A minibinder against the PRD domain of ManR

The starting design was an 87-residue minibinder that lay with its second and third helices against the PRD domain of ManR, a transcriptional regulator from Bacillus subtilis.

Target sequence: LENAVLPKVVGHLINRVSELKMMDFHKDQDLINGLNIHLNTVLQRLSYDLSVANPMLNDIKKMYPYLFHLIIDVLEDINQTFDLHIPEEEAAYLTLHFQAAIERMQGS

Starting binder sequence: SEEEEEEDEEELSEEEEEELEELREEMDELVEEYRELAEESKNPKIKELYPAVKAKAKAVRNNLKSVKDFVIFLKILVEHARIVNSQ

This is the structural model for those sequences.
Amino acid sequence: LENAVLPKVVGHLINRVSELKMMDFHKDQDLINGLNIHLNTVLQRLSYDLSVANPMLNDIKKMYPYLFHLIIDVLEDINQTFDLHIPEEEAAYLTLHFQAAIERMQGS
Amino acid sequence: SEEEEEEDEEELSEEEEEELEELREEMDELVEEYRELAEESKNPKIKELYPAVKAKAKAVRNNLKSVKDFVIFLKILVEHARIVNSQ
């Protein structure tokens, strides 16, 4: 079922970003909740062929360029693994989610 | 000089127009909250982003889908700024 894909996508995303950043994001419940809510909406839009514009995509790319490119690489892997077409615009949202998680780890 | 033309290309239903007004109010609140976070922030990335936030809010204001999309983004952005500022 379509709902079964969401946990696998979220898990894959957290695993890959944790590996590449050498940080363990699996314990960050705020990150997990945010990713589930956001990606659920993304997957619904993909199934209806509805696009979501991110009006500040380039601004976020400039703000967090390393994390943004890392997220793009992981999204490409996710799209290939799960036969999805999550657009580049979503990388900005995901970047903010993970950057906030990084800030939470470093602020503690 | 030429007056700004803010005419929507498509007429919204009464229901859609009410939704747009509600979303504009929500957007304006989030933009103001970001402005306050940026003003108090010690992080130059947070401060330097505010002009773009303000400009984009103005740009999307009259399009229902664009405002919806931007409100979704703004909620995440404001929370991000709060987290960064608390560190």

Binder helix 2 ran along ManR's P55, M56, D59 and M63. Helix 3 stretched from the target loop around V52, across target Y93 and L96, to target E103 and R104. All structures and effects described here were computed, and none was measured in an experiment. Below, target residues are marked "target" or "ManR", and all others belong to the binder. Each design was built on and compared with the current lead, initially the starting design.

1. The first design combined I72->P and H80->V in helix 3. I72 had grazed target R45 and Y93, while H80 had hydrogen-bonded to target Y64 and rested against ManR's L96 and Q99. Predicted binding was far weaker, and the binder could not be placed reliably. Either losing the histidine's contacts or putting proline in a helix could have been responsible.

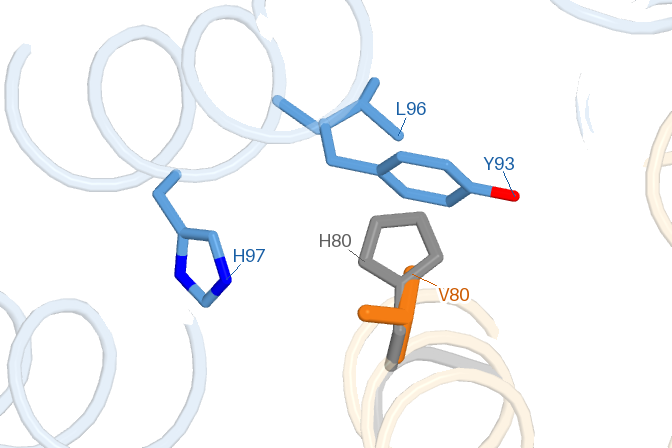
H80->V is shown with the old side chain in gray, the new one in orange and target Y93, L96 and H97 in blue. Throughout, dashed lines are the polar contacts of just the one model drawn; the description keeps to bonds found in a majority of the models.

2. A52->F was paired with D69->V. A52 had lightly touched target M56 and D59, and D69 had lain against target V52 with a hydrogen bond to the backbone of target A53. The design underperformed in silico by a wide margin. F52 met target D59, V69 traded the aspartate's contacts for target D49, and F70 left target P55. This suggested that the binder had shifted, through added bulk, the lost hydrogen bond or both.

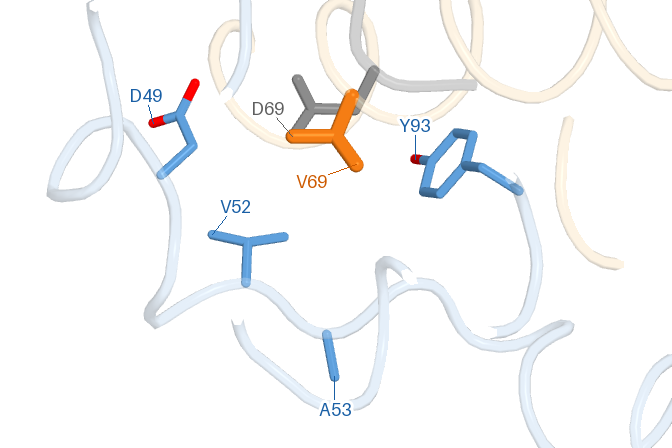
D69->V is shown with target D49, V52, A53 and Y93.

3. L49->M, D69->M and L77->V were made together. L49 had covered target M56, D59 and M63, D69 had held target V52 and A53, and L77 had touched target L96. The predicted effect was strongly negative. No dependable binding arrangement emerged, so the contacts could not show which substitution mattered.

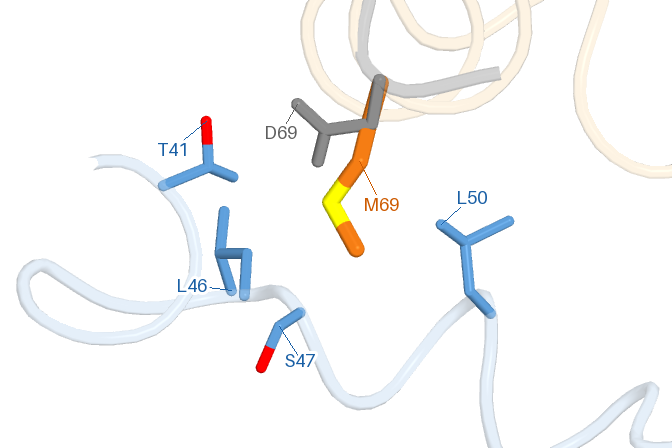
D69->M is shown with target T41, L46, S47 and L50.

4. This design carried I72->V, F73->W and H80->V. I72 had skimmed target R45 and Y93, F73 had nestled among ManR's N54, M56, I60, Y93 and L96, and H80 had bonded to target Y64. The set was predicted to diminish binding greatly, and the binder's position became uncertain. Tryptophan may have been too large for the site, but its effect could not be separated from the others.

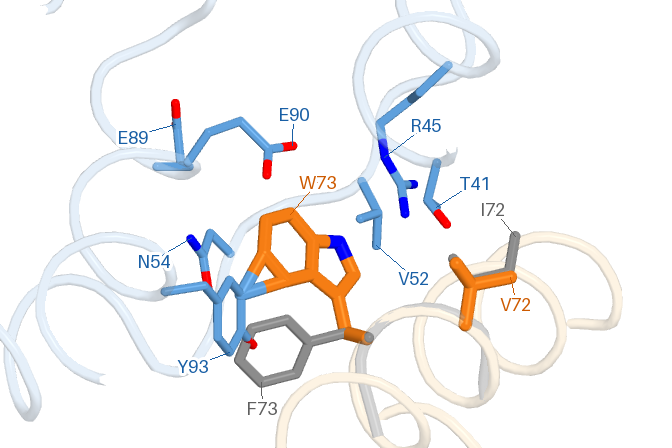
F73->W and I72->V are shown with target R45, V52, N54, E90 and Y93.

5. K45->R replaced a helix 2 lysine that lay against target M63 and hydrogen-bonded to its backbone. The predicted effect was probably negative. Arginine kept the charge and those interactions and also reached target Y64. I46 gained target M63, while L77 lost target L96. The larger head group may have nudged the helices, though the contacts gave no clear explanation.

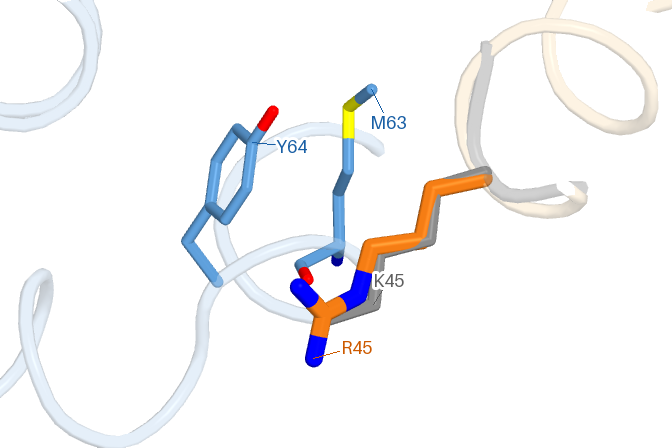
K45->R is shown with target M63 and Y64.

6. I72->P, E79->N and Q87->N came next. I72 had only grazed target R45 and Y93, and E79 had no lasting partner. Q87, at the binder's C-terminus, had touched target E103 and hydrogen-bonded to the backbone of target G107. The design outperformed the start in silico and became the current lead, with all three substitutions carried forward. The shorter amide of N87 hydrogen-bonded to both the side chain and backbone of target E103, and K45 picked up target Y64. Neither P72 nor N79 held a steady contact, making N87 a plausible but unproven source of the gain. Proline's presence here also cast suspicion on H80->V in design 1.

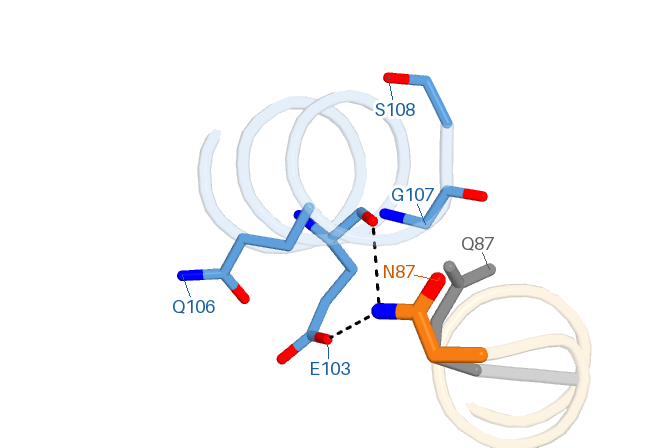
Q87->N is shown with target E103, Q106, G107 and S108.

7. L49->V and I76->A shortened a side chain on each interface helix. In the current lead, L49 had contacted target M56 and M63, and I76 had contacted target Y93 and L96. Predicted binding was stronger, and this became the current lead. V49 sat against target D59 and M63, and A76 against target L96, while L77 gained target M56 and I83 gained target R104. Less bulk may have let the helices settle closer, although neither substitution was tested alone.

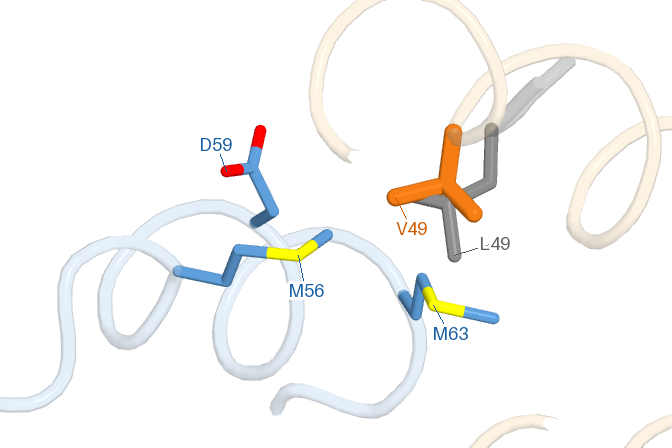
L49->V is shown with target M56, D59 and M63.

8. V53->I, F73->I and H80->V were combined. V53 had touched target M56, F73 had filled the site around target I60, A92 and Y93, and H80 had bonded to target Y64. The design underperformed severely in silico and had no trustworthy placement. Exchanging two rings for smaller, branched side chains plausibly removed much of helix 3's grip.

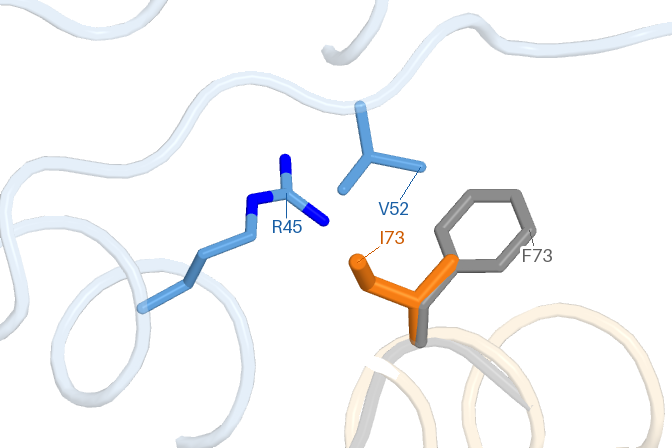
F73->I is shown with target R45 and V52.

9. V53->I and H80->V were then joined by K65->A. V53 and H80 had met target M56 and Y64 respectively, and K65 had hydrogen-bonded to the backbone of target S51. Predicted binding was much weaker, again without a well-defined complex. Every design containing H80->V had behaved this way, suggesting that valine could not replace the histidine's ring and hydrogen bond, though other substitutions always accompanied it.

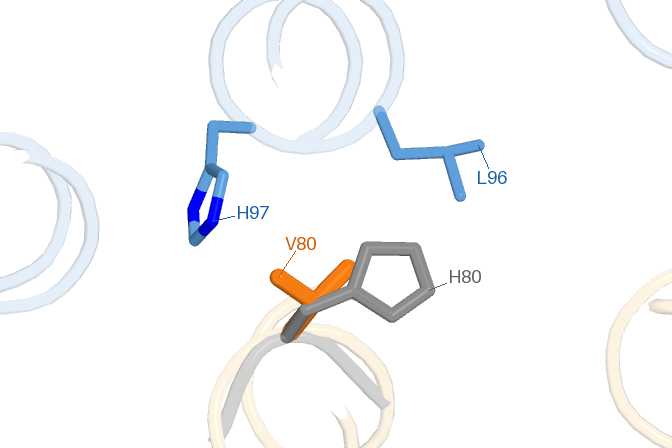
H80->V is shown with target L96 and H97.

10. F73->V alone changed the residue surrounded by ManR's N54, M56, I60, A92, Y93 and L96. It was predicted to diminish binding. Valine reached only target N54 and M56, while V53 lost target M56 and H80 lost target L96. The small side chain probably left this largely hydrophobic pocket underfilled, and a new salt bridge from D69 to target R45 apparently did not compensate.

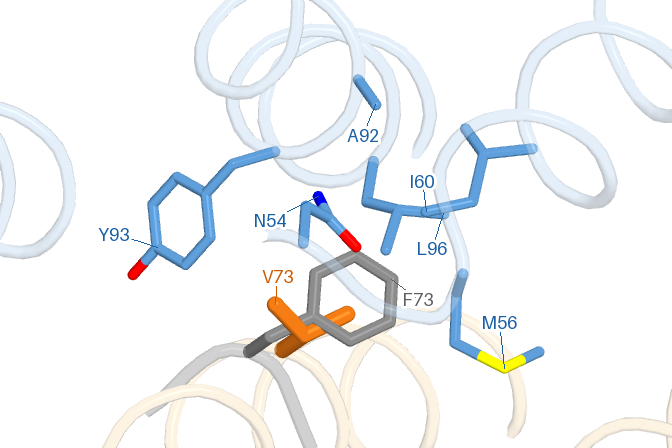
F73->V is shown with target N54, M56, I60, A92, Y93 and L96.

11. N79->V altered a helix 3 residue in glancing contact with target A100 and R104. The predicted effect was slightly negative. Valine found no regular partner, and I83 lost target E103. A polar side chain may have suited this edge position better, but the evidence was thin.

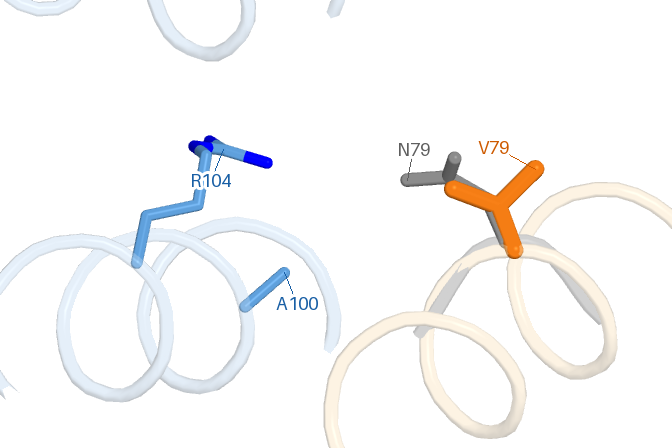
N79->V is shown with target A100 and R104.

12. A52->G came with S86->N. A52 had brushed target M56 and D59, and S86, at the end of helix 3, had made no consistent contact. Predicted binding was far weaker. Contacts at both positions were unchanged, but elsewhere D69, F70 and F73 lost ManR's V52, P55 and N54 respectively. Flexible glycine may have loosened helix 2 and disturbed the fit along the target loop, though the local contacts did not explain the result.

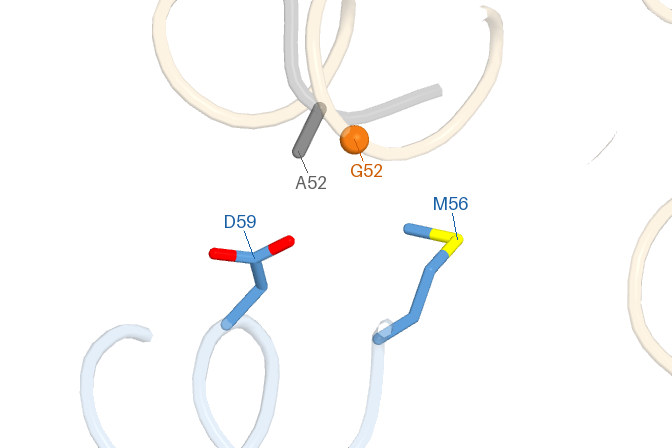
A52->G is shown with target M56 and D59.

13. S66->I replaced a serine early in helix 3 that had no stable contact with ManR. The substitution was predicted to boost binding and was added to the current lead. I66 lay against target V52 and P55, V60 also reached target P55, and D69 exchanged target V52 for a salt bridge with target R45. Isoleucine probably covered a nonpolar patch of the loop for which serine was too small and polar.

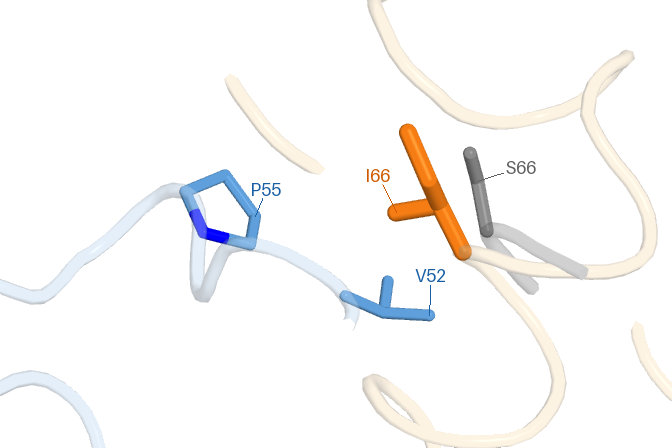
S66->I is shown with target V52 and P55.

14. V49->L restored the starting leucine, alongside A76->P. V49 had touched target M63, and A76 had touched target Y93 and L96. Predicted binding was essentially unchanged, so the current lead stayed. L49 regained target M56, and P76 met target Y93 and H97, but L77 lost target M56 and F73 lost target Y93. The gains and losses may have cancelled.

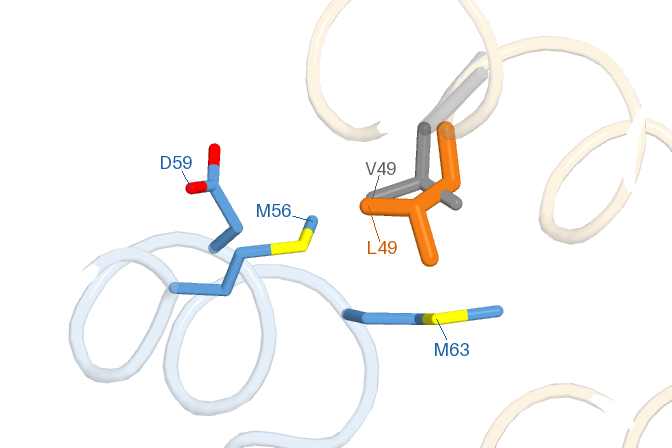
V49->L is shown with target M56, D59 and M63.

15. F73->L put an aliphatic side chain where the ring had contacted ManR's N54, M56, I60, A92, Y93 and L96. The design underperformed the current lead in silico. Leucine retained only target N54 and Y93. Together with the valine result, this suggested that the pocket needed phenylalanine's size and flat shape as well as its hydrophobicity.

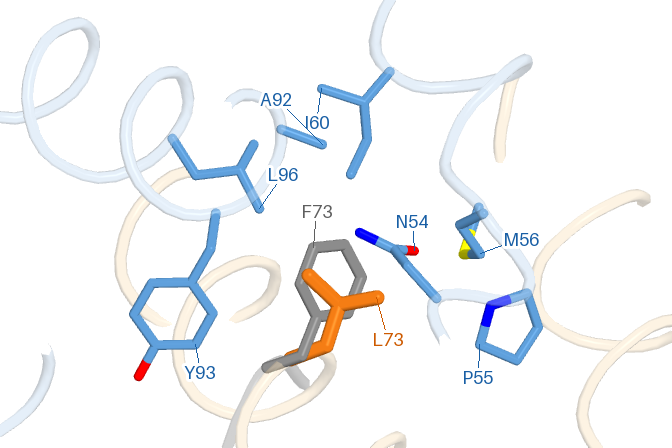
F73->L is shown with target N54, M56, I60, A92, Y93 and L96.

16. D69->Y was combined with A76->I, a return to the starting isoleucine. D69 had formed the salt bridge with target R45, and A76 had rested on target Y93 and L96. The predicted effect was about neutral, and neither substitution was kept. Y69 lay against target R45, V52 and N54 and hydrogen-bonded to target E90, while I76 added target H97. These gains may have been offset by losing the salt bridge, V60's contact with target P55 and I66's contact with target V52.

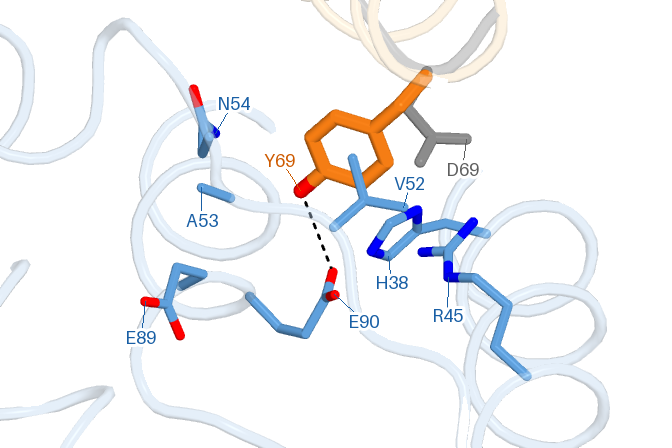
D69->Y is shown with target R45, V52, N54 and E90.

The best design overall was design 13, which carried L49->V, S66->I, I72->P, I76->A, E79->N and Q87->N. It far outperformed the starting design in silico, and its interface was predicted with confidence.

Final binder sequence: SEEEEEEDEEELSEEEEEELEELREEMDELVEEYRELAEESKNPKIKEVYPAVKAKAKAVRNNLKIVKDFVPFLKALVNHARIVNSN

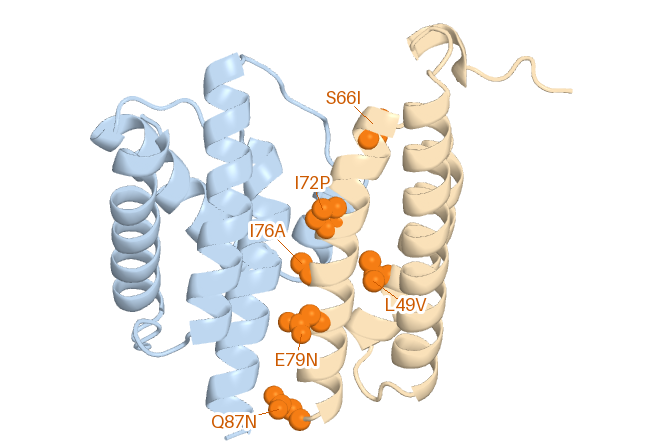
The final complex is shown with the target in pale blue, the binder in pale orange and the side chains that differ from the start as orange spheres.

Against this target, the predictions favored an interface built around two rings on helix 3. Phenylalanine at 73 filled the pocket lined by target M56, I60, A92, Y93 and L96, and histidine at 80, supported less directly, hydrogen-bonded to target Y64. Nonpolar V53, V60, I66, F70 and L77 covered ManR's V52, P55 and M56, with isoleucine at 66 the only gain traced to a single substitution. Polar groups held the edges: K45 bonded to the backbone of target M63, K56 paired with target D59, D69 with target R45, and N87 bonded to target E103. Valine at 49 and alanine at 76 were favored as a pair, although larger nonpolar residues there, and tyrosine at 69, were tolerated in some combinations.

The predictions argued against smaller aliphatic residues at 73, mildly against valine at 79 and probably against arginine at 45. Valine at 80, tryptophan at 73, phenylalanine or glycine at 52, and valine or methionine at 69 appeared only in combinations with far weaker predicted binding, which made them choices to avoid even though their individual effects remained unknown.